# Nanobody swaps against a Klebsiella FimD/PapC domain

The target is a FimD/PapC C-terminal domain-containing protein from Klebsiella.

Target sequence: MKISYQARQGYPLLITVTGAAHPLPFGTEVHDASGRTVGYVGQGGQIYARVEQVRGVLTVRAGEQSCRLAYVLSNGQAETLEQLSLRCE

Starting nanobody, numbered sequentially: QVQLQESGGGLVQAGGSLRLSCAASGSISGLYFVGWYRQAPGKQRELVAVIFLGLTSYADSVKGRFTISRDNAKNTVYLQMDSLRPEDTAVYYCNAHELGGGGAKYWGQGTQVTVSS

Predicted starting complex, target first:
Amino acid sequence: MKISYQARQGYPLLITVTGAAHPLPFGTEVHDASGRTVGYVGQGGQIYARVEQVRGVLTVRAGEQSCRLAYVLSNGQAETLEQLSLRCE
Amino acid sequence: QVQLQESGGGLVQAGGSLRLSCAASGSISGLYFVGWYRQAPGKQRELVAVIFLGLTSYADSVKGRFTISRDNAKNTVYLQMDSLRPEDTAVYYCNAHELGGGGAKYWGQGTQVTVSS
Repeated sequence: MKISYQARQGYPLLITVTGAAHPLPFGTEVHDASGRTVGYVGQGGQIYARVEQVRGVLTVRAGEQSCRLAYVLSNGQAETLEQLSLRCE
Repeated sequence: QVQLQESGGGLVQAGGSLRLSCAASGSISGLYFVGWYRQAPGKQRELVAVIFLGLTSYADSVKGRFTISRDNAKNTVYLQMDSLRPEDTAVYYCNAHELGGGGAKYWGQGTQVTVSS
């Protein structure tokens, strides 16, 4: 048996955010429910994230604005990028 | 445990170019966020450029002038900086970040870039 993975498996996501009152600042960290950093706000206000669960909640805090993003993956294929559109709540 | 070391900084005339390198002591292929930050005197550290699974993203202030790349075989991340301006003067830091899992973040010691007019 060959063990070829040193990194934990996960689900990389590219998230388009809708419903945010203000544009999320480039470089803002994105956290999961346990408070771990799982992503960041990239160019155009999109979120790049890597999660370890096929469903969950992500939080982005930028000054006075807080954005809760609930997700459920449709493909759930490990290490395959999944694109999502999520409403900021 | 990963250690990061930046190099390639220096003094350059406005309009010039520099290439920064960030060498890692351990593999960074499992660290999905790898990026460059900079900090000018009296300012907060800001994200400049990042690479995530081959996707690159840039701060508006450097887009079109800076290019981030990585060479996993050499455990090295690069920042090519073209058309440099005096406002690019800062200490540049390499950052690598385990997203999820243990959440480990790694920072280099920084390399000074000074752009004279």

All structures and effects here are computed, and none has been measured in a lab.

## Round 1: Phe33→Leu

Q: The binder's Phe33, in CDR1, rests against target Tyr40. What happens with leucine there?

A: The predicted effect is positive, and this design becomes the parent sequence, the one that new swaps build on. Leu33 keeps the Tyr40 contact, while binder Leu55 reaches target Leu14 and the backbone of binder Thr56 hydrogen-bonds to target Tyr48. The smaller hydrophobic side chain may let CDR2 settle closer.

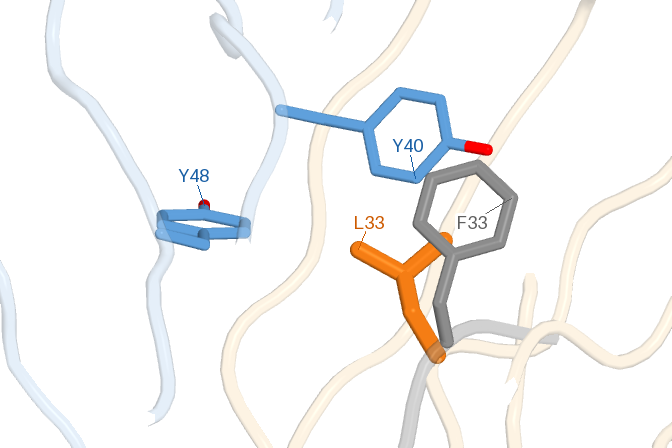
Phe33→Leu near target Tyr40 and Tyr48, with the old side chain gray, the new one orange and target residues blue. Dashes in these pictures mark polar contacts in a single prediction; the text counts only contacts that most of the models share.

## Round 2: Gly100→Val

Q: Gly100, in the binder's CDR3, only grazes target Thr37, Val38, Arg50 and Glu52. How does valine fare?

A: The calculation disfavors it, so glycine stays. Val100 presses against Arg50 and Glu52, but the CDR2 contacts just gained disappear. A branched side chain may change how the whole binder sits.

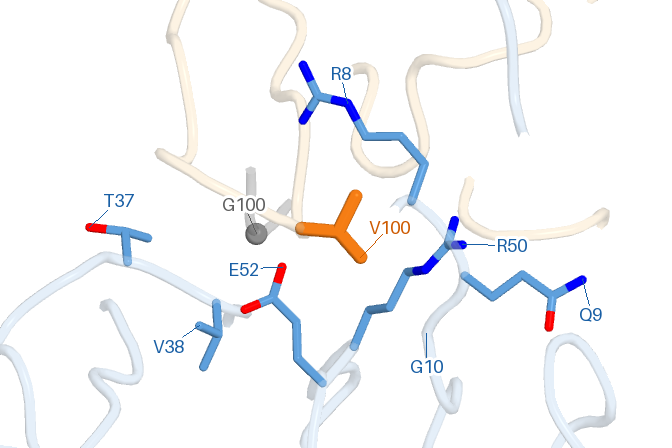
Gly100→Val with target Thr37, Val38, Arg50 and Glu52.

## Round 3: Leu31→Ser

Q: Binder Leu31, in CDR1, lies against target Arg50. What does serine do here?

A: Predicted affinity is much higher, and Ser31 joins Leu33 in the parent sequence. Serine still touches Arg50, and binder Leu99 gains a contact with target Ala49. A small polar group plausibly suits the charged arginine better and leaves CDR3 more room.

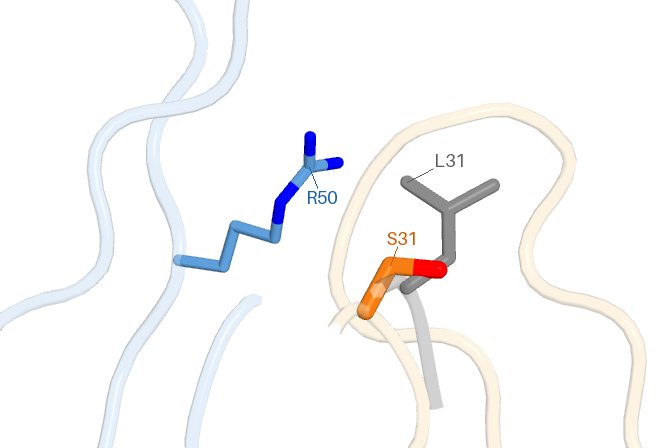
Leu31→Ser beside target Arg50.

## Round 4: Gly103→Asn

Q: Gly103, in the binder's CDR3, has no lasting contact with the target. Does asparagine change anything?

A: The predicted effect is neutral, and the swap is dropped. Asn103 touches target Arg36 and hydrogen-bonds to the backbone of target Thr37. These gains may only offset the cost of taking polar groups out of water.

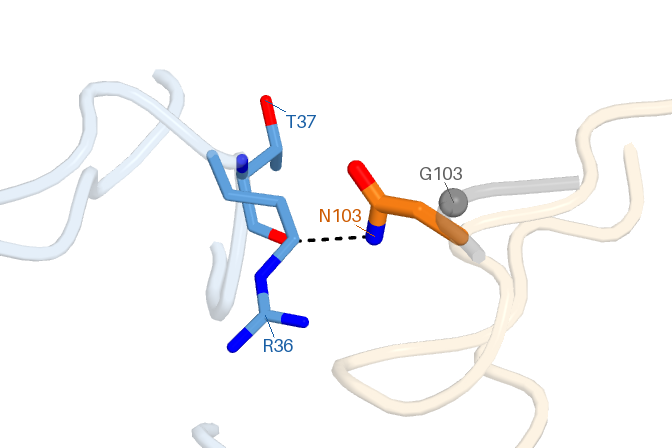
Gly103→Asn with target Arg36 and Thr37.

## Round 5: Gly100→Val

Q: In the current parent sequence, binder Gly100 forms a backbone-to-backbone hydrogen bond with target Thr37. How does valine do in this setting?

A: Predicted affinity is lower, so Gly100 remains. Val100 contacts target Arg50, but the hydrogen bond is gone. Valine restricts backbone shape and probably fits this stretch of loop poorly.

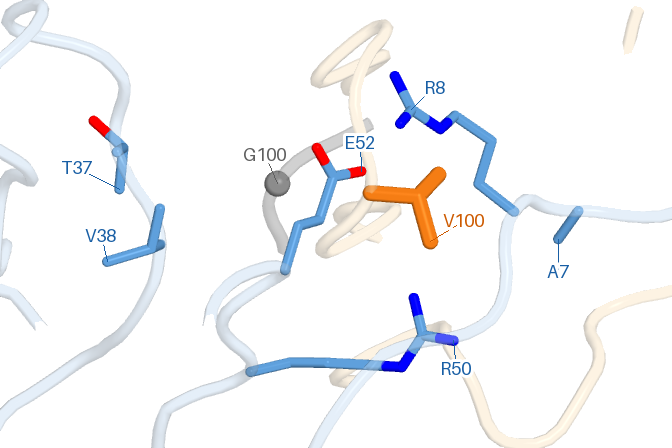
Gly100→Val near target Thr37 and Arg50.

## Round 6: Gly101→Trp

Q: The backbone of binder Gly101, in CDR3, hydrogen-bonds to target Arg36 and Glu52. What follows from a swap to tryptophan?

A: The predicted effect is negative, and glycine is retained. Trp101 leans on target Arg8 and Glu52 and keeps the Glu52 bond, but loses the one to Arg36. The large ring may pull the loop out of line.

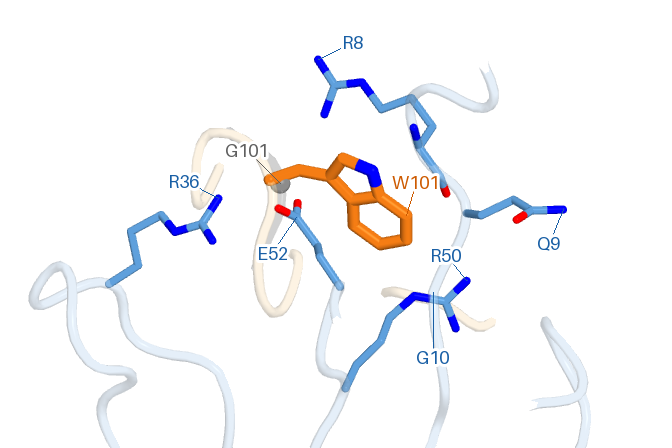
Gly101→Trp with target Arg8, Arg36 and Glu52.

## Round 7: Gly100→Ala

Q: Binder Gly100 pairs its backbone with that of target Thr37. What about alanine?

A: Predicted affinity is about the same, so the parent sequence stands. Ala100 preserves the hydrogen bond and touches target Glu52. The position seems to have room for a methyl group, though not for valine's branch.

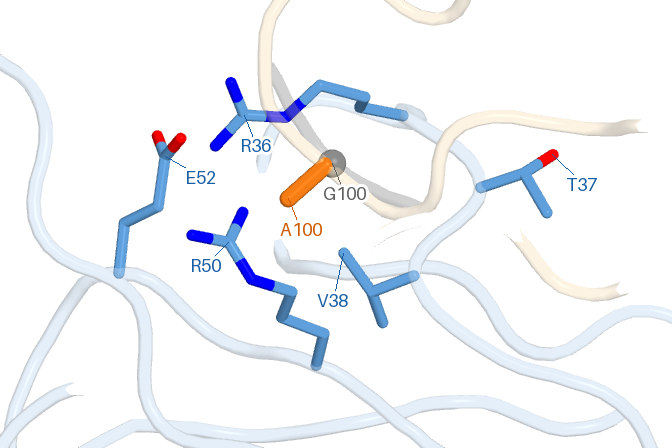
Gly100→Ala near target Thr37 and Glu52.

## Round 8: Gly102→Pro

Q: Binder Gly102, in CDR3, makes no consistent target contact. What does a rigid proline bring?

A: The calculation is indifferent, and the swap is not kept. Pro102 also stays clear of the target. Binder Gly100 loses its bond to target Thr37 while the backbone of binder Leu99 gains one to target Arg50, possibly an even trade.

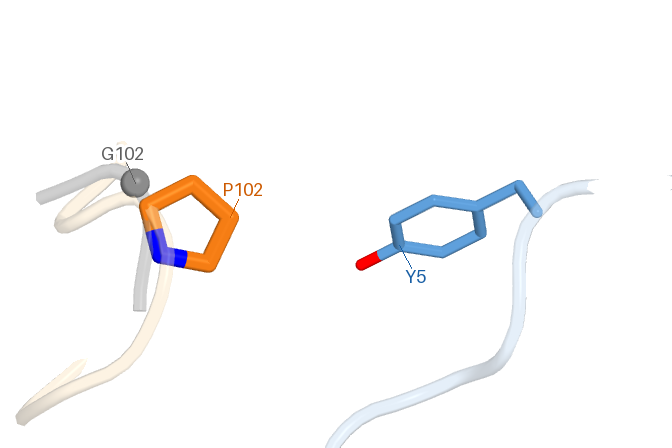
Gly102→Pro with target Tyr5.

## Round 9: Leu99→Asn

Q: Binder Leu99, in CDR3, nestles against target Val38, Gly39, Tyr40 and Ala49. What happens with asparagine?

A: The predicted effect is strongly negative, and leucine stays. The binder moves on the target, with Asn99 hydrogen-bonding to target Arg50 and touching Glu52. Binder Leu33 leaves Tyr40, and CDR3 loses its backbone bonds to target Arg36 and Thr37. An amide is probably a poor match for leucine's largely nonpolar patch.

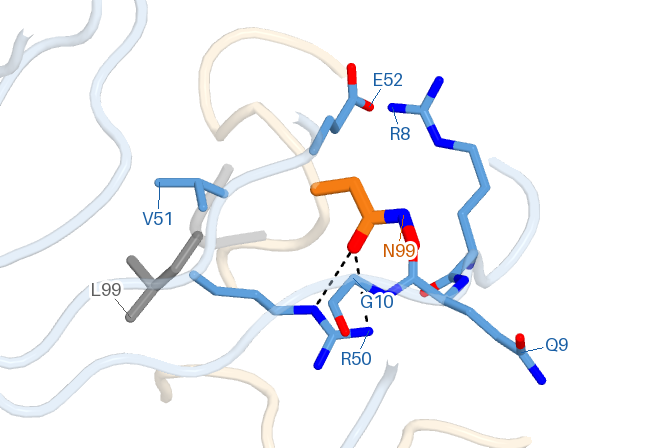
Leu99→Asn near target Arg50 and Glu52, with the old binder superimposed on the new pose.

## Round 10: His97→Tyr

Q: His97, in the binder's CDR3, contacts target Thr37 and Tyr40 and hydrogen-bonds to the latter. How does tyrosine compare?

A: Tyrosine is heavily disfavored by the calculation, so His97 remains. Tyr97 touches both residues but lacks the hydrogen bond. CDR3 also loses backbone bonds to target Thr37 and Glu52, and the salt bridge from binder Lys105 to target Glu29 breaks. Histidine's compact, polar ring likely helps position the whole loop.

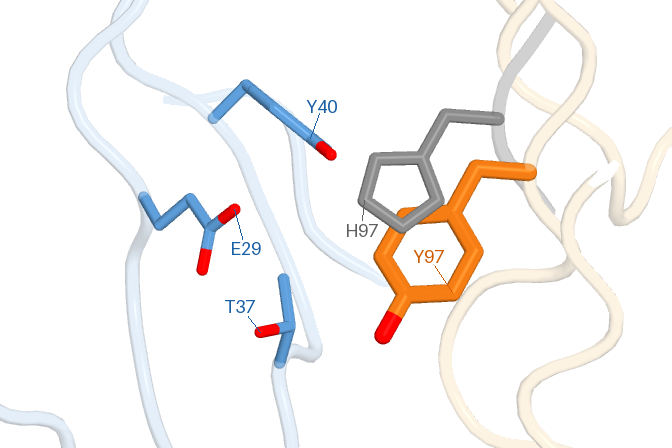
His97→Tyr with target Glu29, Thr37 and Tyr40.

## Round 11: Leu99→Gln

Q: Binder Leu99 covers target Val38, Gly39, Tyr40 and Ala49. What does glutamine, a longer amide, do there?

A: Predicted affinity is far lower, and Leu99 is kept. The binder again repositions. Gln99 holds on to Val38 but otherwise lies against target Arg50, Val51 and Glu52. Both amides abandon most of the patch, suggesting that leucine acts as a hydrophobic anchor.

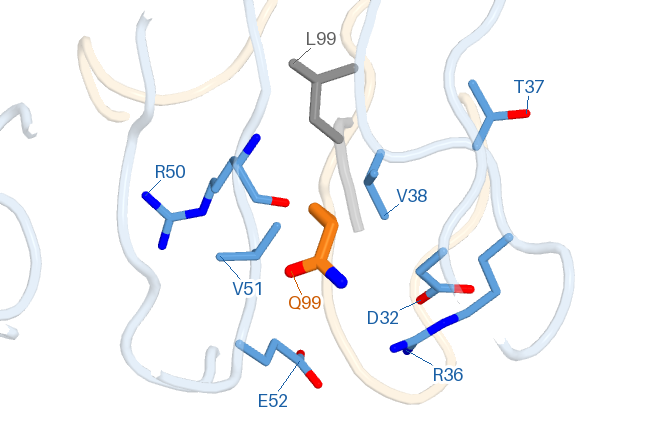
Leu99→Gln with target Val38, Arg50, Val51 and Glu52.

## Round 12: Ser57→Gly

Q: Binder Ser57, in CDR2, touches target Phe26, Gly42, Gln43 and Tyr48, hydrogen-bonding to Tyr48 and the Gln43 backbone. What happens with glycine?

A: The swap is favored by the calculation and enters the parent sequence alongside Ser31 and Leu33. Gly57 only brushes the target, and the Lys105 salt bridge is lost. However, binder framework residue Lys63 now meets Gln43, and binder Leu99 reaches target Arg50. Relief from crowding may outweigh serine's hydrogen bonds.

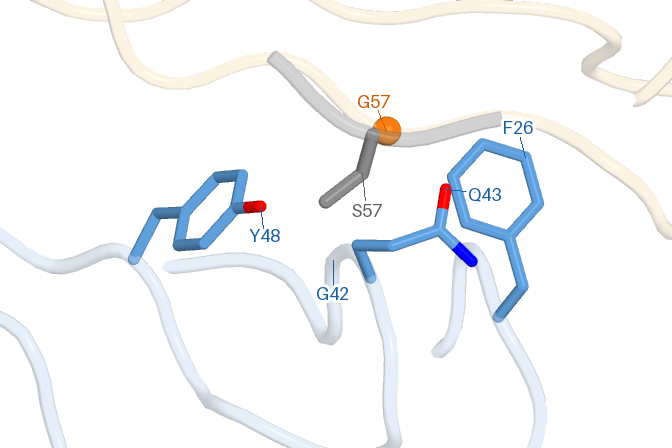
Ser57→Gly with target Phe26, Gly42, Gln43 and Tyr48.

## Round 13: Glu98→Tyr

Q: Binder Glu98, in CDR3, is only just in contact with target Thr37. What difference does tyrosine make?

A: Predicted affinity hardly moves, and Glu98 stays. Tyr98 merely skims target Arg8 and Arg50. The Lys105 salt bridge returns, but binder Leu99 slips off target Gly39 and Tyr40, so gains and losses may cancel.

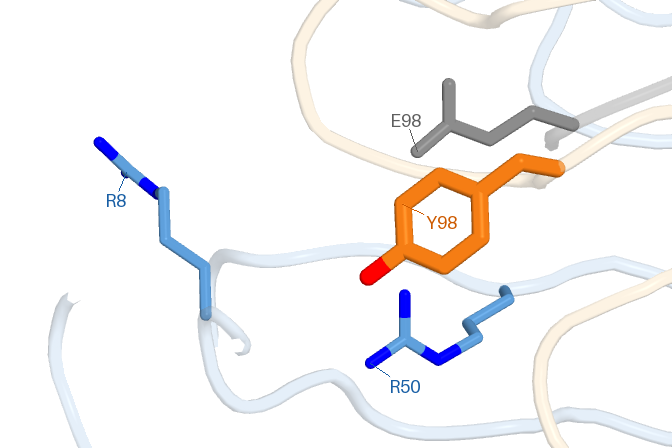
Glu98→Tyr near target Arg8 and Arg50.

## Round 14: Gly57→Thr

Q: Binder Gly57 lightly touches target Phe26, Gln43 and Tyr48. How does threonine fare?

A: The predicted effect is sharply negative, so glycine remains. Thr57 contacts all three, plus target Gly42, and hydrogen-bonds to Tyr48. Yet binder Val50 loses Phe26 and binder Lys63 loses Gln43. The side chain probably props the two surfaces apart.

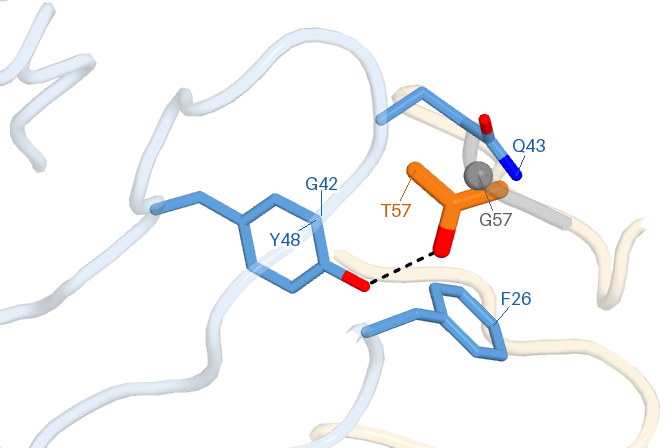
Gly57→Thr with target Phe26, Gly42, Gln43 and Tyr48.

## Round 15: Leu55→Trp

Q: Binder Leu55, in CDR2, sits among target Leu14, Tyr48 and Leu81. What does tryptophan do in this hydrophobic spot?

A: Predicted affinity is lower, and the swap is discarded. Trp55 keeps those partners and adds target Leu13, while binder Lys63 loses target Gln43. The contacts do not clearly explain the drop, though the ring may be too bulky.

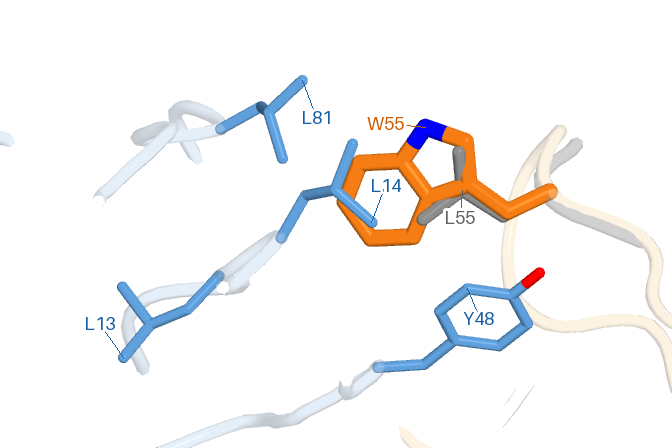
Leu55→Trp with target Leu13, Leu14, Tyr48 and Leu81.

## Round 16: Gly57→Leu

Q: Binder Gly57 has faint contacts with target Phe26, Gln43 and Tyr48. What happens with leucine?

A: The calculation strongly disfavors it, and Gly57 stays. The binder cannot be placed reliably, so its contacts are unknown. Together with serine and threonine, the result suggests there is very little room here.

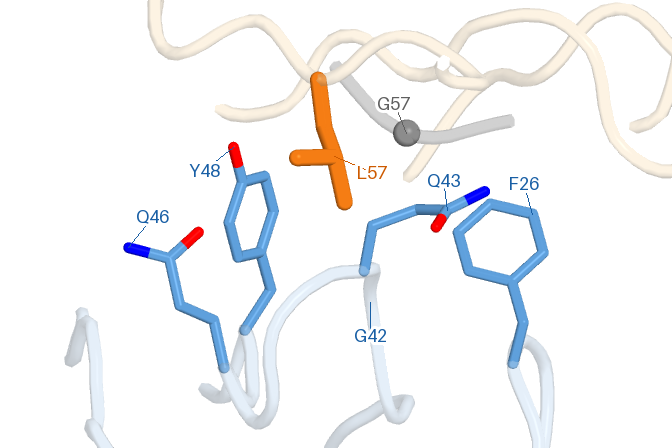
Gly57→Leu with target Phe26, Gly42, Gln43 and Tyr48.

## The design with Leu31→Ser/Phe33→Leu/Ser57→Gly

The best design carries these three swaps, each to a smaller residue. Its predicted affinity is much higher than the starting nanobody's, and its interface is modelled with confidence.

Final sequence: QVQLQESGGGLVQAGGSLRLSCAASGSISGSYLVGWYRQAPGKQRELVAVIFLGLTGYADSVKGRFTISRDNAKNTVYLQMDSLRPEDTAVYYCNAHELGGGGAKYWGQGTQVTVSS

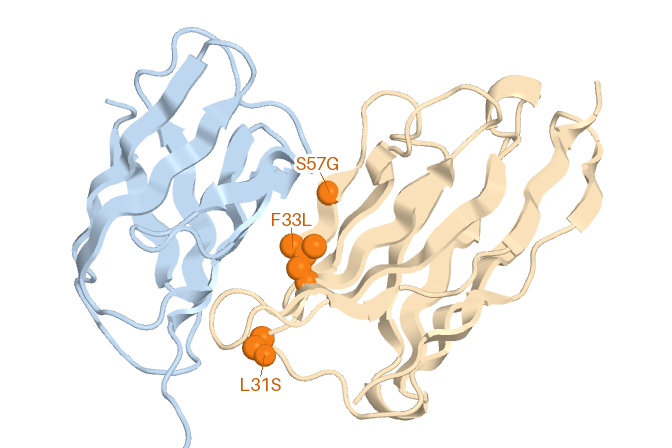
The final complex, with the target pale blue, the binder pale orange and the side chains that differ from the start as orange spheres.

## What this target wants from a binder

In CDR3, the predictions favor hydrophobic Leu99 over the target's Val38–Tyr40 strand and Ala49, with His97 hydrogen-bonded to target Tyr40. They favor glycine or alanine at binder position 100 and glycine at 101, whose backbones bond to target Arg36, Thr37 and Glu52. The swaps tried at 98, 102 and 103 make little difference.

In CDR1, they favor small, polar Ser31 beside target Arg50 and aliphatic Leu33 against target Tyr40. In CDR2, they favor Leu55 among target Leu14, Tyr48 and Leu81, and no side chain at 57. Binder Leu47, Val50, Phe52 and Leu53 add hydrophobic contacts around target Pro12, Phe26 and Tyr48, but are untested.

The predictions argue against amides at binder position 99, tyrosine at 97, valine at 100, tryptophan at 55 or 101, and especially threonine or leucine at 57. Overall, they favor a snug fit that preserves CDR3's anchors over extra contacts made by adding bulk.